Our target is an antitoxin SocA-like Panacea domain-containing protein from Gammaproteobacteria: MTYTPSFDEAKTAQLAAYFTSKNEGEIYHLMLMKLLYISDRNALATLGHTISDDNYASMNYGPVLLNTLSLIDGSVRSTNGLWSQLLSPSMNYKISLLADGEVDTGYLSEAELEIADAVFNQFGRMNRFDLADKTHEFSEWNDPHGSATPIQYMDILKAVGFEDEDAVSVLQELQDVKVAKEFLNSL

Our starting binder is a nanobody, numbered sequentially along its chain: QVQLQESGGGLVQPGGSLRLSCAASGFNIDGATMSWVRQAPGEGREWVSSIDFWGGRTYYADSVKGRFTIARDNVKNTLYLLMDSLKSDDTAVYYCAKSLDLGDVFSGMSYWGQGTQVTVSS

The predicted pose of the binder on its target:
Amino acid sequence: MTYTPSFDEAKTAQLAAYFTSKNEGEIYHLMLMKLLYISDRNALATLGHTISDDNYASMNYGPVLLNTLSLIDGSVRSTNGLWSQLLSPSMNYKISLLADGEVDTGYLSEAELEIADAVFNQFGRMNRFDLADKTHEFSEWNDPHGSATPIQYMDILKAVGFEDEDAVSVLQELQDVKVAKEFLNSL
Amino acid sequence: QVQLQESGGGLVQPGGSLRLSCAASGFNIDGATMSWVRQAPGEGREWVSSIDFWGGRTYYADSVKGRFTIARDNVKNTLYLLMDSLKSDDTAVYYCAKSLDLGDVFSGMSYWGQGTQVTVSS
């Protein structure tokens, strides 16, 4: 059984902008990355799906979202995507919110926003390197010894408490939803 | 497209200094783990120095500590290697590389420039 994620830039960009707004319009990209990961982890645990639908890896400073990382470093362009409309390029390790006023969250459910609020309340004011160290406590993270190593969705599900059979069922449901969406989009 | 272009190599006497540059395009250098790697004639590739994506921490091979300094200029999107107290053993082609993490520099997922020759001889 394999699950093939399909990165949702629109939801991820709105969530990143939401966190950046909560941090007064500017946030270290390390802090942002950890808040996004923890949000996905908690969404998987409580909703049965992540918010970003990204790919994950263990790096020296904890887990990362790989497609999101490429948007932050600019190696993948957000052409007609929402990321570059909402968030600045990284400068001095920080990202800035580009829009004035309230951040639009129309792509995020109420349940997803509640997860985001809880994550920010618990972690959003920590020192960013202390938060990275804390993410080393997640059992799905493996010390990569300097090289990035994949984190599978199964690893996350087990880490948040799913038994093997339940974790397989969650992954099968995620895959079935993706296949159904792909079929409907091809019509 | 990620592209890296090294420059600034040349011939220098022992004890001399040199500044290598690596102009980057297709990504934001402030948002990447960047490394210098060198290859002497007939030798394997040797990691020299890195600067990480997350906080700009710098790392050096023991052979170059105290003599070389890695730096970047986010405005020019350029990586530098400042080399002081050069020795004949520093003679090599120097490459700039982008990778996911510090240890990924030699993986198939890294990006490399074409290199610049540094020659240290009397």
């Amino acid at each position: 059984m394999t699950y093939t994620p399909s990165f949702d830039e629109a939801k991820t960009a709105q969530l990143a902008a939401y966190f950046t707004s909560k941090n007064e319009g500017e946030i270290y990209h390390l802090m942002l990355m950890k808040l996004l990961y923890i949000s996905d982890r908690n969404a998987l645990a409580t909703l049965g799906h992540t918010i970003s639908d990204d790919n994950y890896a263990s790096m020296n400073y904890g887990p990362v979202l790989l497609n999101t990382l490429s948007l932050i470093d600019g190696s993948v362009r957000s052409t007609n995507g929402l990321w570059s409309q909402l968030l600045s390029p990284s400068m001095n390790y920080k990202i800035s919110l580009l829009a004035d006023g309230e951040v639009d969250t129309g792509y995020l459910s109420e349940a997803e926003l509640e997860i985001a609020d809880a994550v920010f309340n618990q972690f959003g004011r920590m020192n960013r390197f202390d938060l990275a160290d804390k993410t080393h406590e997640f059992s799905e993270w493996n010390d990569p010894h300097g090289s990035a190593t994949p984190i599978q969705y199964m690893d996350i599900l087990k880490a948040v408490g799913f038994e093997d059979e339940d974790a397989v069922s969650v992954l099968q449901e995620l895959q079935d939803v993706k296949v159904a969406k792909e079929f409907l989009n091809s019509l | 497209q990620v592209q890296l272009q090294e420059s600034g190599g040349g011939l220098v006497q022992p004890g001399g200094s040199l500044r290598l540059s690596c102009a980057a395009s297709g990504f934001n250098i402030d948002g990447a783990t960047m490394s210098w790697v060198r290859q002497a004639p007939g030798e394997g590739r040797e990691w020299v120095s890195s600067i990480d994506f997350w906080g700009g921490r710098t790392y050096y091979a023991d052979s170059v500590k105290g003599r070389f300094t890695i730096a970047r200029d986010n405005v020019k999107n350029t990586l530098y290697l400042l080399m002081d107290s050069l020795k004949s053993d520093d003679t090599a082609v120097y490459y700039c590389a982008k990778s996911l993490d510090l240890g990924d520099v030699f993986s198939g997922m890294s990006y490399w420039g074409q290199g610049t020759q540094v020659t240290v001889s009397s």

All structures and binding effects here are computed, not measured, and may be mistaken.

The first mutant changes the binder's Asp30 to Ala, in CDR1. The aspartate rests against the target's Met91 and Tyr93 and hydrogen-bonds to the backbone of Asn92 and Tyr93. If we make this mutation, the nanobody is predicted to bind less strongly. No reliable pose emerges, probably because a methyl group cannot replace those hydrogen bonds.

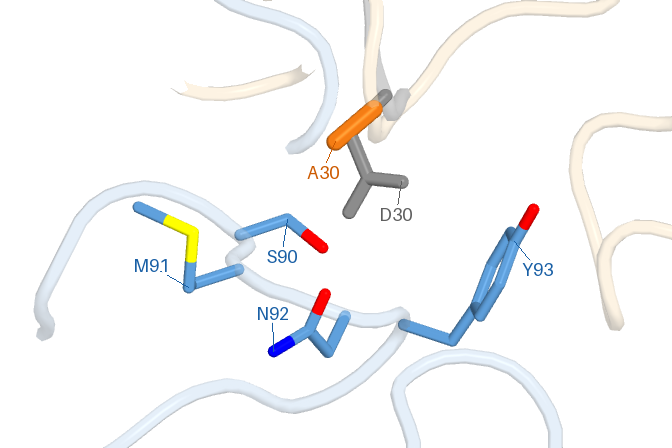
Asp30 to Ala, with the old side chain gray, the new one orange, and target residues Ser90 to Tyr93 blue. In every panel, a dashed line is a polar contact in that particular model; the description keeps to bonds found in a majority of the models.

Now take Leu100 to Ala, in CDR3, where the leucine leans on the target's Ala148. Engineered into our incumbent, still the starting design, this mutation loosens predicted binding. The mutant cannot be placed with confidence, though lost hydrophobic bulk is a plausible cause.

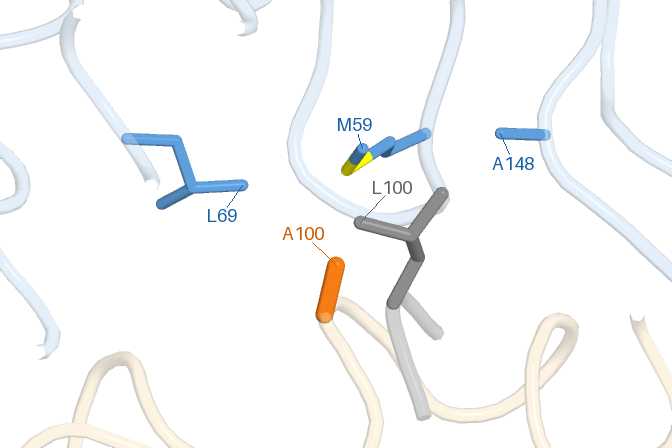
Leu100 to Ala beside the target's Met59, Leu69 and Ala148.

In CDR2 we have Asp52 to Gln. This aspartate only grazes the target's Tyr61 and Tyr93. Upon mutation, the complex is expected to form less readily. Its geometry is uncertain, and such faint contacts do not explain the loss.

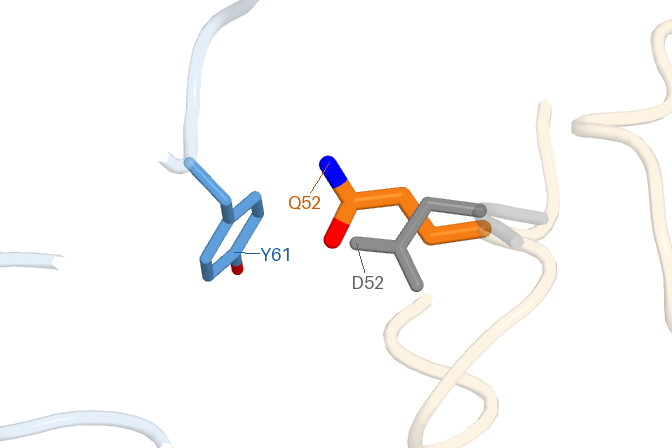
Asp52 to Gln, laid onto the earlier pose, with the target's Tyr61.

Next comes Leu102 to Val, in CDR3, where the leucine brushes the target's Asn60 and Gly146. For this mutant, predicted binding improves, and it becomes the incumbent. Valine keeps only the light touch on Gly146. Elsewhere, the binder's Val2 meets the target's Ser75, while Leu100 leaves the target's Ala148. The benefit may therefore be indirect, with a shorter side chain letting the nanobody settle differently.

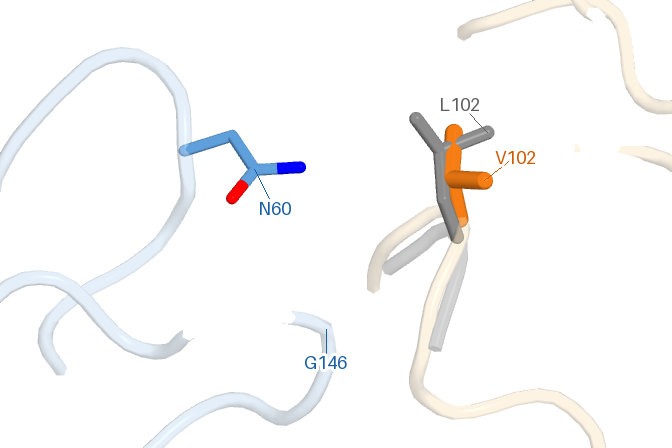
Leu102 to Val near the target's Asn60 and Gly146.

Consider Gly56 to Tyr, in CDR2, where the glycine just reaches the target's Tyr93. The predicted call is reduced binding. We get no dependable pose, but the ring may crowd the interface, or the loop may need glycine's backbone freedom.

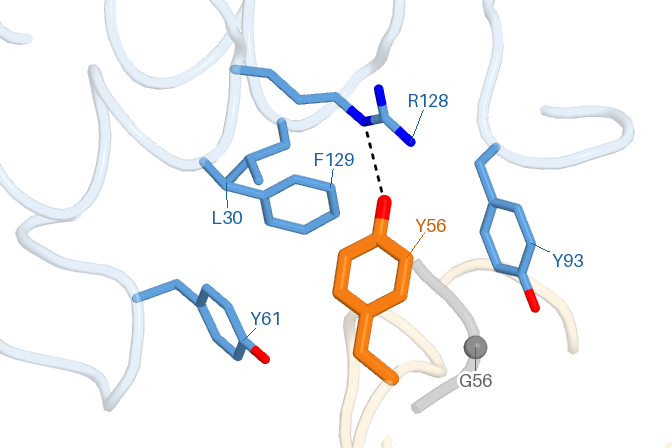
Gly56 to Tyr among the target's Leu30, Tyr61, Tyr93, Arg128 and Phe129.

Back in CDR3, we change Asp104 to Thr. The aspartate lies against the target's Ser147 and Ala148, hydrogen-bonding to the serine and to the alanine's backbone. With this mutation, the nanobody is expected to bind less strongly. Threonine gives up those contacts and makes a backbone bond to the target's Gly146, while the binder's Gly103 loses its own. New contacts from the binder's Arg57 and Tyr59, to the target's Phe129 and Tyr61 respectively, apparently cannot make up for the carboxylate.

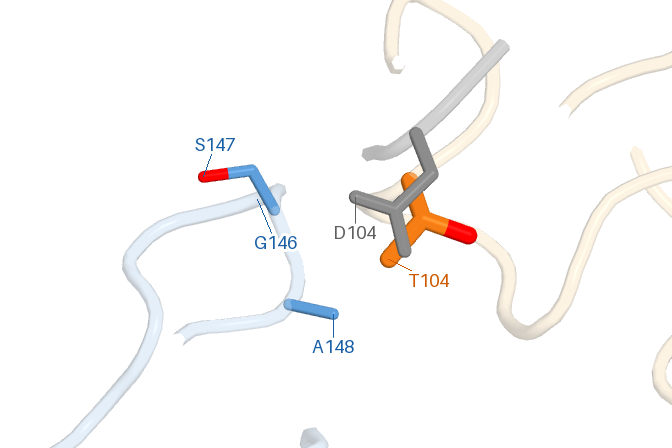
Asp104 to Thr alongside the target's Gly146, Ser147 and Ala148.

In the same loop is Asp101 to Asn. The aspartate sits against the target's Met59 and Asn60, hydrogen-bonding to both the backbone and side chain of Asn60. After the swap, the modelled complex forms less readily. No pose is convincing. Because the two side chains are nearly the same size, the likely cause is lost charge or altered hydrogen bonding.

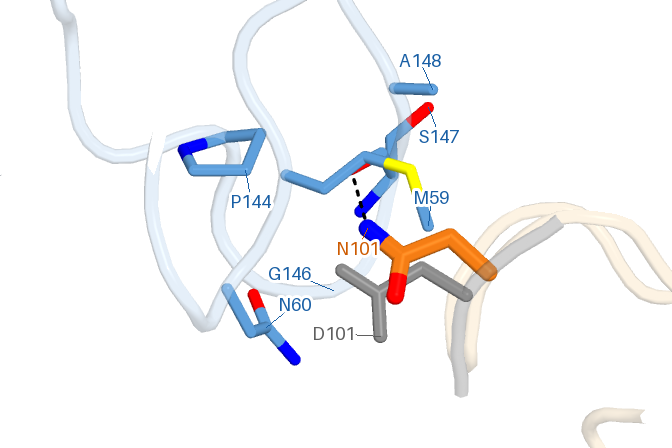
Asp101 to Asn with target residues including Met59, Asn60 and Ser147.

What about Tyr59 to Leu, in the binder's CDR2? The tyrosine makes glancing contact with the target's Tyr61. For this mutant, computed binding deteriorates. It has no well-defined pose, and the old contact is too marginal to tell us why.

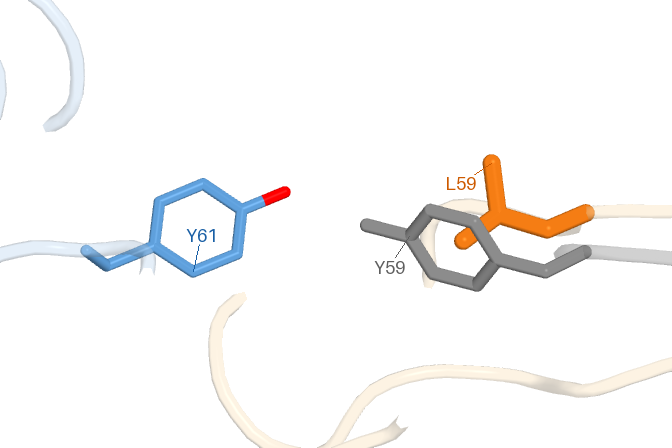
Tyr59 to Leu near the target's Tyr61.

Now we change Asp101 to Glu, again replacing the aspartate that holds the target's Met59 and Asn60. The prediction is enhanced binding, so Glu101 joins Val102 in the incumbent. Glutamate still touches both residues and bonds to the Asn60 backbone, but also reaches the target's Gly146 and Ser147. The binder's Leu100 regains its contact with Ala148, although Val2 leaves Ser75. An extra methylene seems to let the same charge span two target loops.

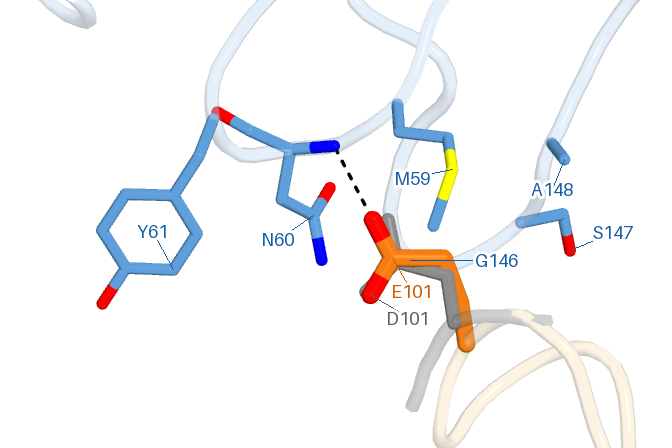
Asp101 to Glu with the target's Met59 to Tyr61 and Gly146 to Ala148.

On this background we revisit Asp30 to Ala. The aspartate now contacts the target's Met91, Asn92 and Tyr93, with the same bonds to their loop's backbone. Built into the incumbent, the mutation greatly loosens predicted binding. Alanine merely skims the target's Ser90 and Tyr93, and CDR3 loses contacts with Gly146 and Ser147. The binder's Phe53 and Trp54 pick up the target's Ile72 and Leu69, but that seems poor compensation for a polar anchor.

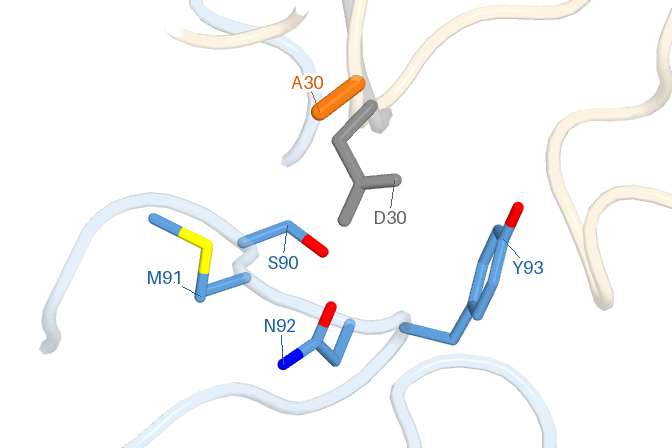
Asp30 to Ala beside the target's Ser90, Met91, Asn92 and Tyr93.

Then comes Glu101 to Leu, replacing the side chain that spans the target's Asn60 and Gly146 loops. Upon this change, the complex is predicted to form far less readily. There is no trustworthy pose to inspect. Leucine offers bulk without charge or side-chain hydrogen bonds, which presumably suits these polar loops badly.

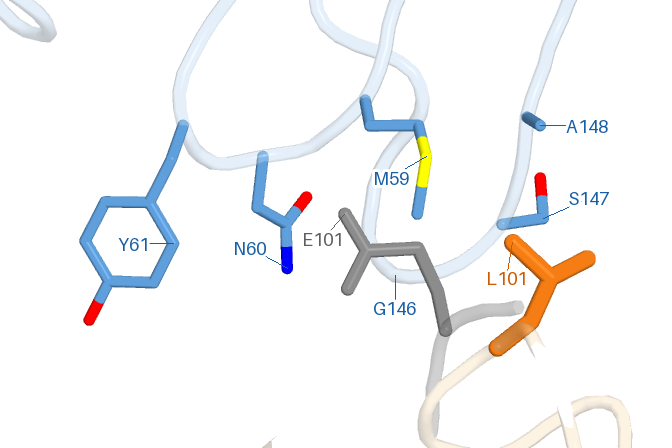
Glu101 to Leu with the target's Met59 to Tyr61 and Gly146 to Ala148.

Take Asp30 to Ile, where the aspartate bonds to the backbone of the target's Asn92 and Tyr93. For this mutant, predicted binding deteriorates sharply, and its placement is unresolved. Neither a small nor a larger hydrophobic residue substitutes here, suggesting that hydrogen bonding matters more than filling space.

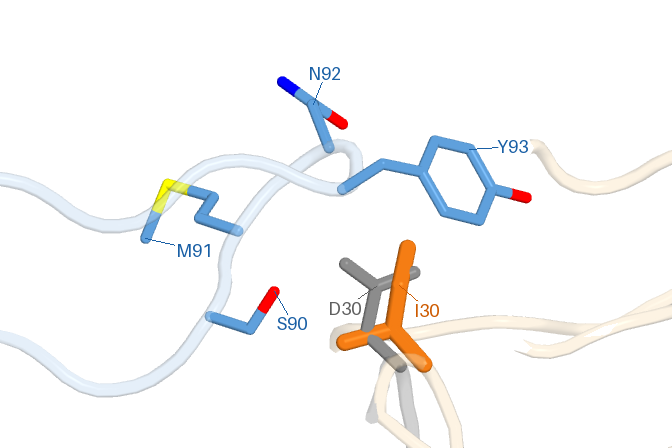
Asp30 to Ile at the target's loop from Ser90 to Tyr93.

In CDR2 we turn to Phe53 to Gly. The phenylalanine presses on the target's His29 and Leu69, and its backbone hydrogen-bonds to His29. The predicted call is greatly enhanced binding, and this mutant becomes the incumbent. Glycine keeps the backbone bond. The neighbouring Trp54 trades the target's Met59 for Leu69, while the binder's Leu100 gains the target's Leu66 and Val2 returns to Ser75. The ring may have kept its neighbours from seating well, so a side chain can make contacts and still be a burden.

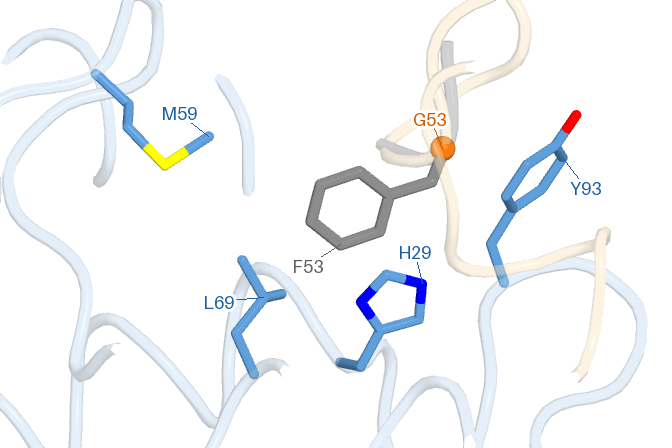
Phe53 to Gly among the target's His29, Met59, Leu69 and Tyr93.

Next is Glu101 to Asn. The glutamate now touches the target's Met59, Asn60 and Gly146 through Ala148, bonding to the backbone and side chain of Asn60. If we make this mutation, the nanobody is expected to bind far less strongly. Asparagine bonds to the backbone of Gly146 and Ser147 and stays against Met59, but lets go of Asn60 and Ala148. The binder's Gly103 also loses its bond to Ser147. A short, neutral amide apparently cannot hold both loops as glutamate does.

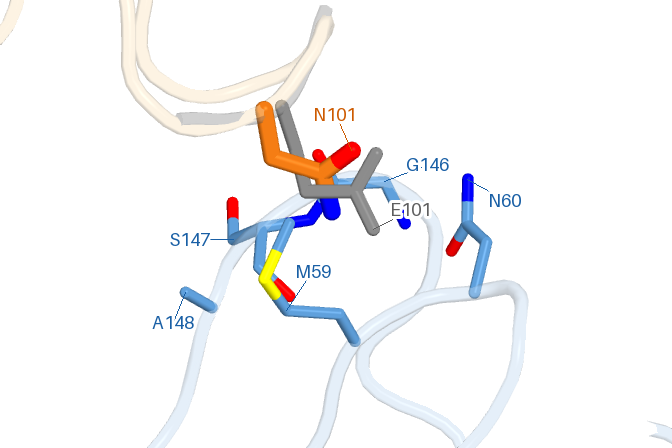
Glu101 to Asn with the target's Met59, Asn60 and Gly146 to Ala148.

Consider Arg57 to Lys, in CDR2, where the arginine scarcely meets the target's Tyr61. Introduced into the incumbent, this mutation loosens modelled binding severely. Lysine finds no lasting partner, and the nanobody shifts. Its Lys98 gains a bond to the target's Ser75, but Val2 and Phe27 leave that serine, and Asn28 loses its backbone bond to the target's Asp73. Since the charge is unchanged, arginine's shape may support the pose, although its direct contacts do not show how.

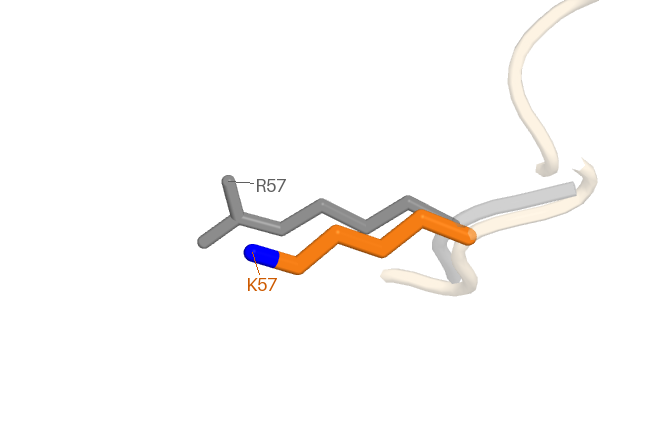
Arg57 to Lys, with the old binder laid onto the new pose and no target residue near enough to draw.

In CDR3 we change Gly103 to Asn. The glycine's backbone hydrogen-bonds to the target's Gly146 and Ser147. Upon mutation, the complex is predicted to form about as readily, and the incumbent stays. Asparagine keeps the Gly146 bond, rests against that residue and bonds to the backbone of the target's His145, perhaps offsetting the lost bond to Ser147.

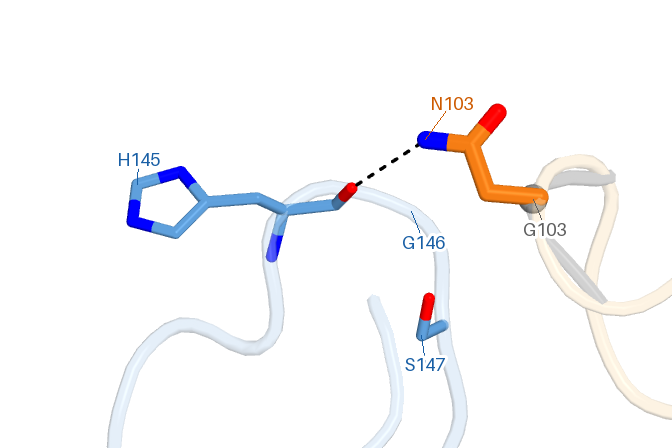
Gly103 to Asn beside the target's His145, Gly146 and Ser147.

The best design in this series thus carries Phe53 to Gly, Asp101 to Glu and Leu102 to Val. Its interface is modelled with confidence, and its predicted binding is far better than the start's: QVQLQESGGGLVQPGGSLRLSCAASGFNIDGATMSWVRQAPGEGREWVSSIDGWGGRTYYADSVKGRFTIARDNVKNTLYLLMDSLKSDDTAVYYCAKSLEVGDVFSGMSYWGQGTQVTVSS

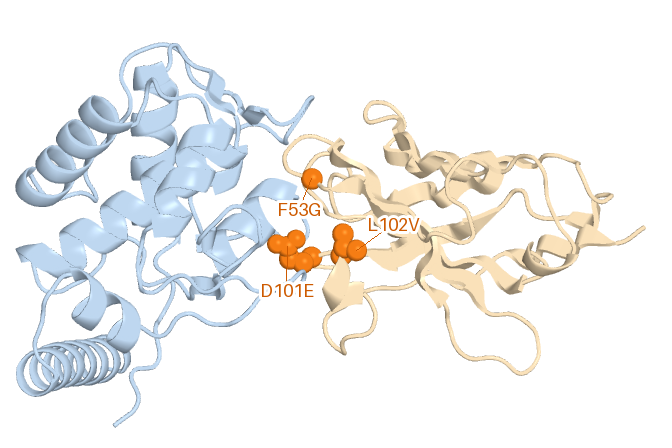
The whole final complex, with the target pale blue, the binder pale orange and the side chains that differ from the start as orange spheres.

So what does this target want? The predictions favor two acidic anchors on the binder: Asp30 against the target's loop from Ser90 to Tyr93, and Glu101 reaching between its Asn60 and Gly146 loops. They also favor Asp104 beside the target's Ser147, and hydrophobic bulk at Leu100 against its Leu66 and Ala148. The binder's Trp54 covers a largely hydrophobic patch including Leu30, Met33, Val64 and Leu69, and its Lys98 forms a salt bridge with the target's Asp73, though neither position is varied here.

Around these contacts, the predictions prefer a binder with glycine at 53 and 56 and valine at 102, while 103 tolerates asparagine. They argue against hydrophobic replacements for either anchor, an amide at 101, and assuming that Asp52, Arg57 or Tyr59 is free to change just because it makes so little contact.